User: The target is a VOC family protein from Arthrobacter.

Target sequence: MTSLSAAHIRIARPTRDMDAAIRFWVEGFGMTLEGRKPGETGTLEEIAFIGWPGGNWHLELVLDRQIVPAPSEEDLLVLYLEGPVEEDLLESIQNAGGRRVSARNPYWDEHGVTIIDPDGYVVVLSTRSWS

Starting minibinder: HKMSKKKKKHKIAILERRADVHEKTIEFLIELIPQRIAAYIKEGDKELIPIIKRDFKRLKEFIKLYKETIKQLKELKQ

All structures and effects on binding here are computed, not measured.

For the first step, would Arg58Asp hurt the binder's grip on the target?

Expert: Yes, predicted binding weakens sharply. Arg58, on the binder's second helix, forms salt bridges with target Asp19 and Glu46, despite the target's Arg36 nearby. Aspartate would probably repel both acids, and the variant finds no convincing placement.

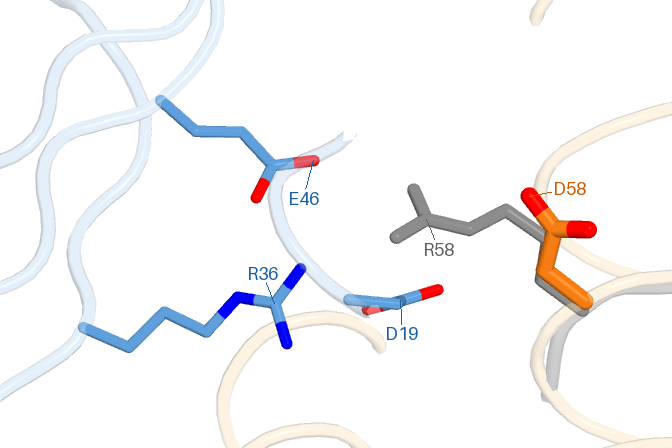
Arg58Asp overlaid on the earlier pose near target Asp19, Arg36 and Glu46, with the old side chain gray, the new orange and target residues blue. These views use one predicted model apiece and draw its polar contacts as dashes; the discussion ignores those that don't recur across predictions.

User: What would you expect Lys6Met/Arg54His/Phe62Trp to do to binding?

Expert: Probably weaken it. Binder Trp62 keeps phenylalanine's contact with target Asp19 and adds a hydrogen bond. However, Lys6 and Arg54 give up their faint contacts with target Asp88 and Glu45, and binder His10 stops resting against Asp88. No single swap can be blamed.

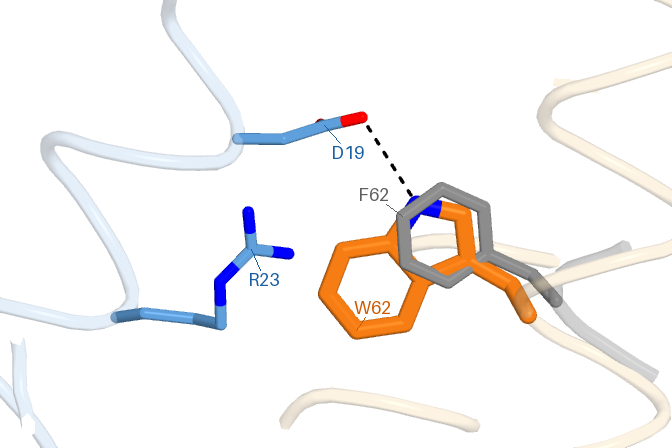
Phe62Trp beside target Asp19 and Arg23.

User: Up, down or flat: binding after Glu31Asp/Leu32Phe/Arg58Leu?

Expert: Far down, with no reliable pose predicted. In the working design, binder Leu32 lies against target Pro38, which Glu31 only grazes. Leucine cannot make Arg58's salt bridges, a plausible cause, though the other swaps may contribute.

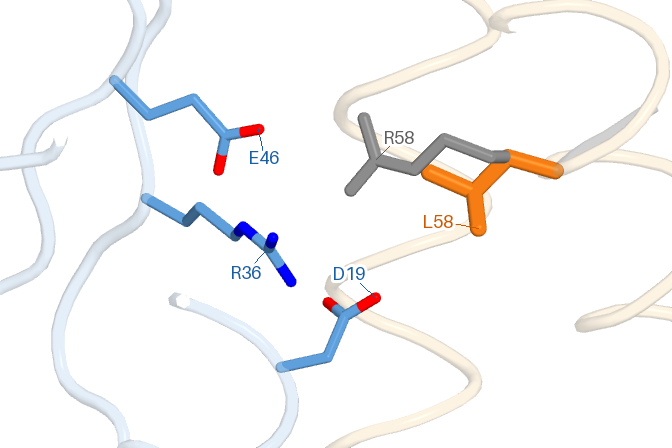
Arg58Leu overlaid on the earlier pose near target Asp19, Arg36 and Glu46.

User: Is Phe28Lys worse at binding than the working design?

Expert: Yes, it is predicted to be much worse, with no settled pose. Phe28, on the binder's first helix, covers the target's strand residues Arg36, Lys37, Pro38 and Glu46. Lysine lacks that broad ring and would bring positive charge near two basic residues.

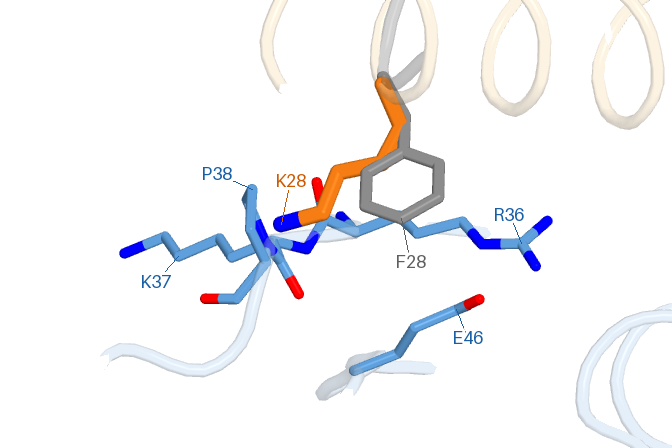
Phe28Lys overlaid on the earlier pose near target Arg36, Lys37, Pro38 and Glu46.

User: In deciding what to keep, should we expect Arg18Asn to bind worse?

Expert: Yes, worse in the prediction. Binder Arg18 forms a salt bridge with target Glu27, which the shorter, neutral asparagine hardly reaches. That pairing seems to outweigh any repulsion from target Arg23. Binder Val21 also loses contact with target Ile22, although binder Arg36 gains a bridge to target Glu45.

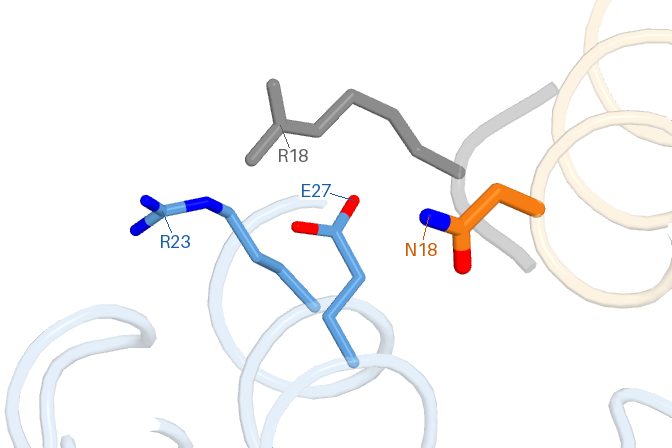
Arg18Asn beside target Arg23 and Glu27.

User: Would Thr25Asn hurt the grip?

Expert: Yes, the predicted loss is large, and the binder's placement becomes uncertain. Its Thr25 hydrogen-bonds to target Arg36. Asparagine can hydrogen-bond too, so threonine's particular shape and reach may matter.

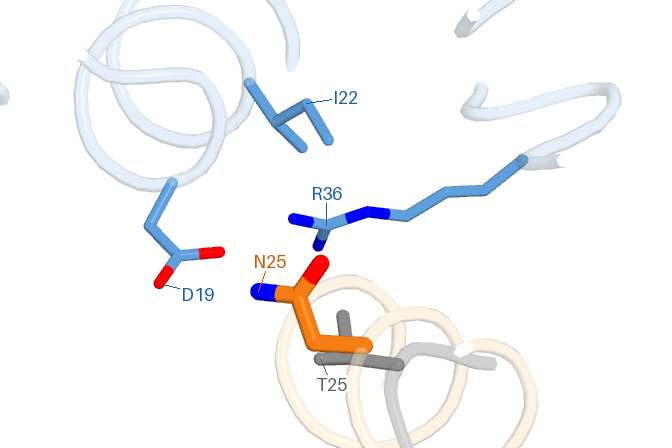
Thr25Asn overlaid on the earlier pose near target Asp19, Ile22 and Arg36.

User: What do you expect from Arg36Tyr on the binder?

Expert: Probably much weaker binding, as no dependable pose emerges. This arginine only brushes target Glu45, so its contacts don't explain so large a drop.

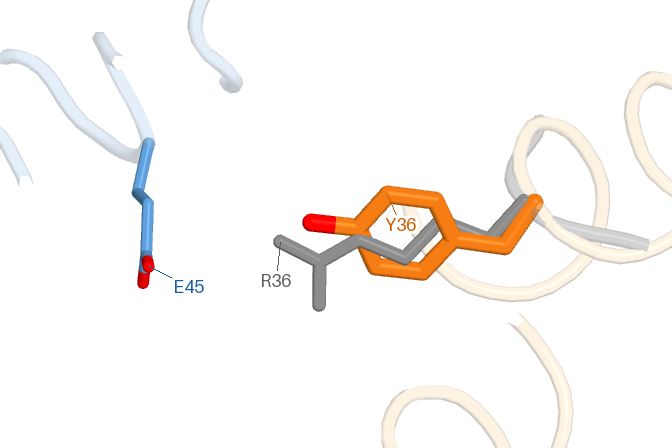
Binder Arg36Tyr overlaid on the earlier pose near target Glu45.

User: Up, down or flat after Phe28Glu?

Expert: Steeply down in the prediction, again without a clear pose. Glutamate might have paired with target Arg36 or Lys37, but it fares badly, as lysine does. That suggests this patch needs the ring's nonpolar surface more than either charge.

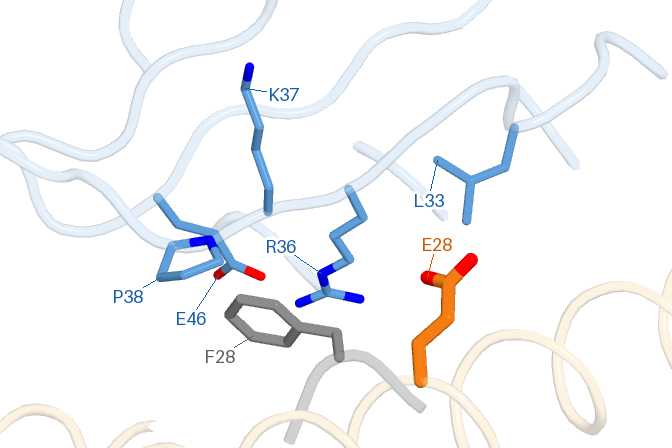
Phe28Glu beside target Leu33, Arg36, Lys37, Pro38 and Glu46.

User: Is Arg17Phe/Val21Ile/Leu32Phe worse than the working design?

Expert: Yes, far worse by prediction, with no trustworthy placement. Binder Arg17 lies against target Val26 and Gly30, Val21 against Ile22, Val26 and Leu33, and Leu32 against Pro38. The swaps might crowd these contacts or remove a useful charge, but their effects can't be separated.

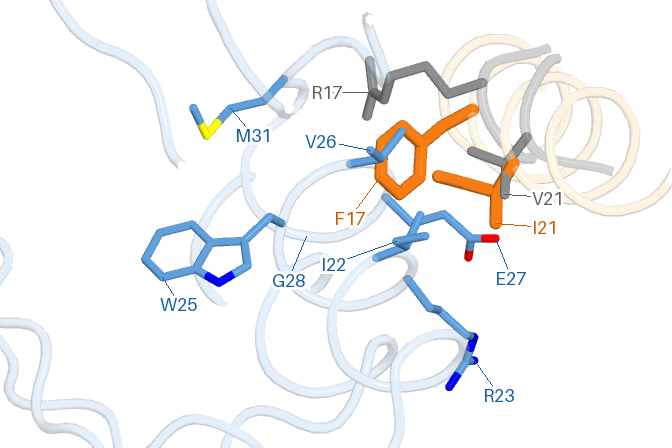
Arg17Phe/Val21Ile overlaid on the earlier pose near target Ile22, Val26, Glu27 and Met31.

User: Should Arg17Gln bind worse than the design we are keeping?

Expert: Yes, much worse, and the prediction settles on no pose. Glutamine is shorter than arginine and uncharged, so the binder may need length, positive charge or both beside target Val26 and Gly30.

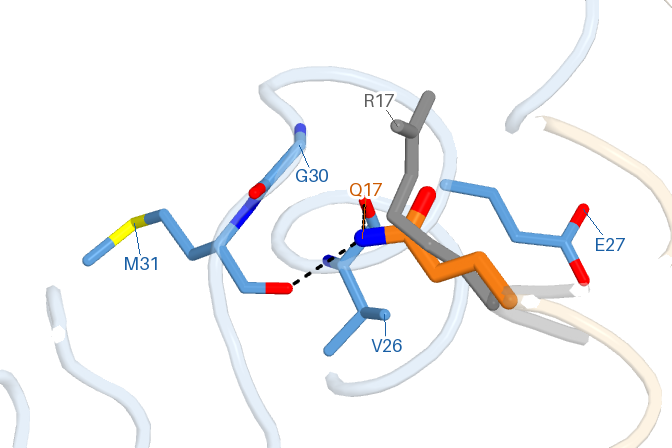
Arg17Gln beside target Val26, Glu27, Gly30 and Met31.

User: Would Arg17Lys hurt the grip?

Expert: No, it is predicted to improve it. Lysine keeps the contacts with target Val26 and Gly30, and adds hydrogen bonds to Thr32 and the backbone of Gly30 and Met31. Its compact charged tip probably fits this loop better than arginine's broad one. This becomes the working design.

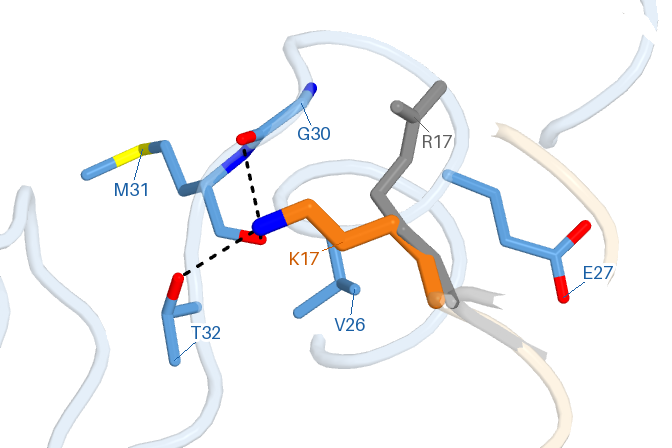
Arg17Lys beside target Val26, Gly30, Met31 and Thr32.

User: What would you expect Val21His to do?

Expert: Probably weaken binding greatly. Histidine retains valine's contacts with target Ile22 and Val26 but loses Leu33. One helical turn away, binder Lys17 loses Val26 and its bond to the Met31 backbone. Binder Arg58 regains a bridge to target Asp19, but in this design the ring seems to unsettle the central contacts.

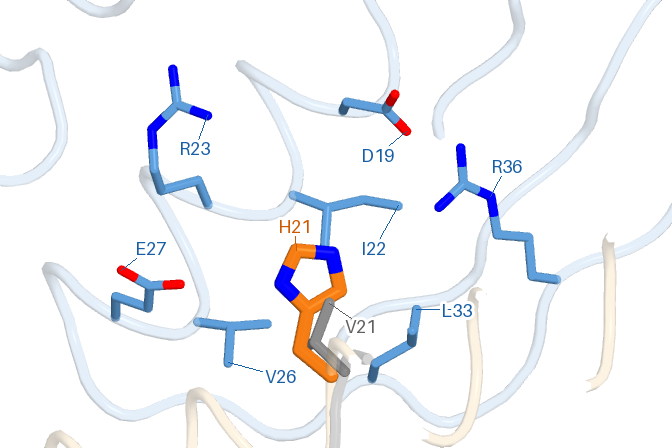
Val21His beside target Ile22, Val26, Glu27 and Leu33.

User: Up, down or flat after Lys24Pro?

Expert: Far down, as modelled. Binder Lys24 rests on target Leu33 and hydrogen-bonds to its backbone, whereas proline scarcely reaches it and may distort the helix. Binder Val21 also loses Leu33, and Lys17 loses target Val26.

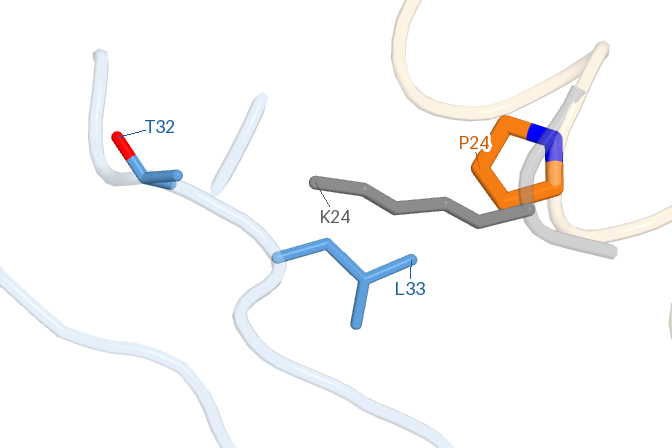
Lys24Pro beside target Thr32 and Leu33.

User: Is Lys7Arg/Ile14Val/His22Ser worse than the working design?

Expert: No, it is predicted to be better, and all three swaps carry forward. Binder Lys7 has no lasting contact, but Arg7 forms salt bridges with target Asp88 and Glu91. Binder Lys6 also pairs with target Glu86, and Arg58 with Asp19. Position 14 still just skims target Glu27 and Ser92, and position 22 stays out of steady contact. The added charge pairs are a plausible explanation, though no swap is tested alone.

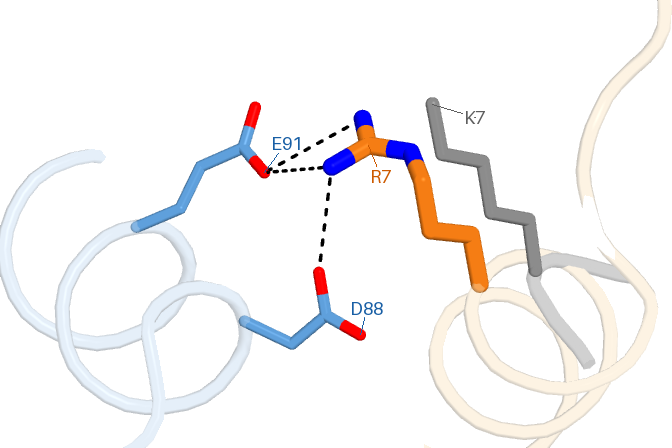
Lys7Arg beside target Asp88 and Glu91.

User: Should Arg58Ser bind worse than the design we now keep?

Expert: Yes, worse in the prediction. Serine hydrogen-bonds to target Asp19, but both salt bridges, to Asp19 and Glu46, are gone. Like aspartate's result, this suggests the site favors a long, positive side chain.

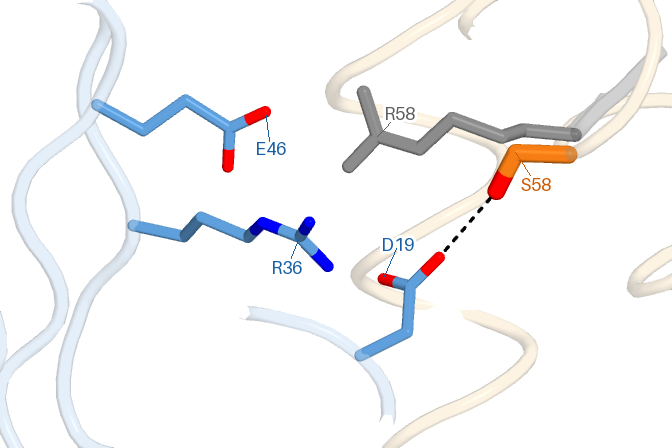
Arg58Ser beside target Asp19, Arg36 and Glu46.

User: Would Val21His hurt the grip of the current working design?

Expert: No, here it improves predicted binding and is kept. Histidine preserves all of valine's contacts, with target Ile22, Val26 and Leu33, while also touching and hydrogen-bonding to Glu27. The only differences from its earlier background are Lys7Arg/Ile14Val/His22Ser, which may let the helix sit so that the ring fits. Which of them matters is unresolved.

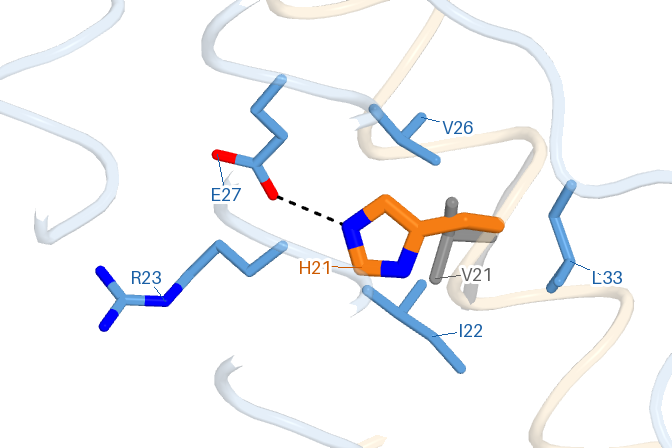
Val21His beside target Ile22, Arg23, Val26, Glu27 and Leu33.

User: What would you expect from Arg7Glu/Lys17Arg/Arg58Lys?

Expert: Probably a large loss of binding. Binder Glu7 forfeits the bridges to target Asp88 and Glu91. Arg17 bonds to the backbone of target Val26 in place of lysine's bonds to Gly30, Met31 and Thr32. Lys58 keeps target Asp19 but loses Glu46. Each swap sheds contacts, so all may contribute.

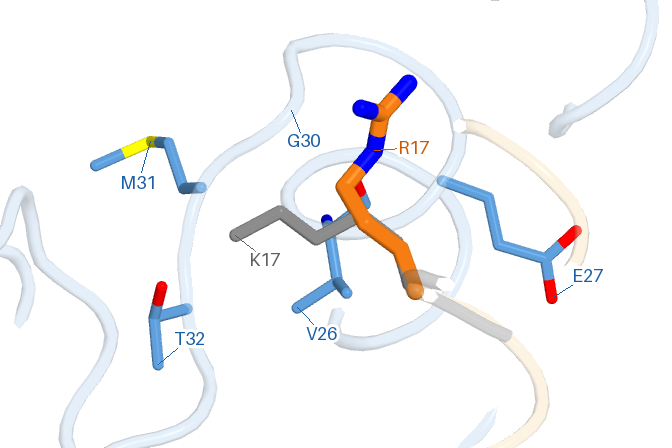
Lys17Arg beside target Val26, Gly30, Met31 and Thr32.

User: Which design comes out best, and what does this target want?

Expert: The best carries Lys7Arg/Ile14Val/Arg17Lys/Val21His/His22Ser. It is predicted to bind far better than the start, with a confidently modelled interface.

Its sequence is: HKMSKKRKKHKIAVLEKRADHSEKTIEFLIELIPQRIAAYIKEGDKELIPIIKRDFKRLKEFIKLYKETIKQLKELKQ

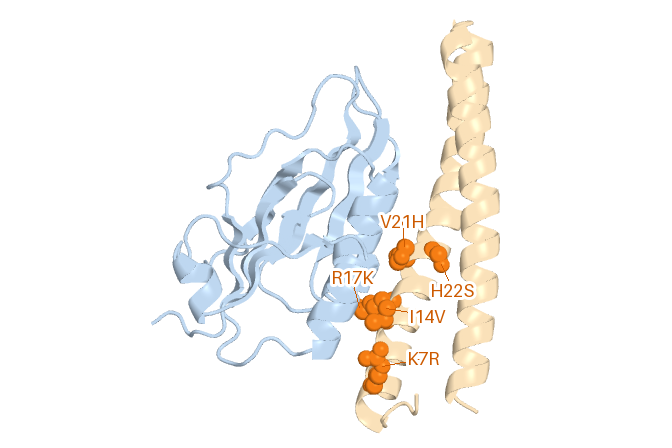
The whole final complex, with the target pale blue, the binder pale orange and side chains that differ from the start as orange spheres.

The predictions favor a first helix lying along the target, with positive side chains facing its acids: binder Lys6 at Glu86, Arg7 at Asp88 and Glu91, and Arg18 at Glu27. On the second helix, they favor Arg58 spanning target Asp19 and Glu46.

In the middle, they favor lysine at binder position 17 to bond with the target's Gly30 loop, and a residue at 21 that covers target Ile22, Val26 and Leu33. Histidine serves there only alongside the swaps at 7, 14 and 22. Binder Lys24 holds the backbone of target Leu33, Thr25 bonds to target Arg36, and the ring of Phe28 covers the strand beside it.

They disfavor either charge at binder position 28, proline at 24, asparagine at 18 or 25, glutamine at 17, tyrosine at 36, and a short or acidic side chain at 58.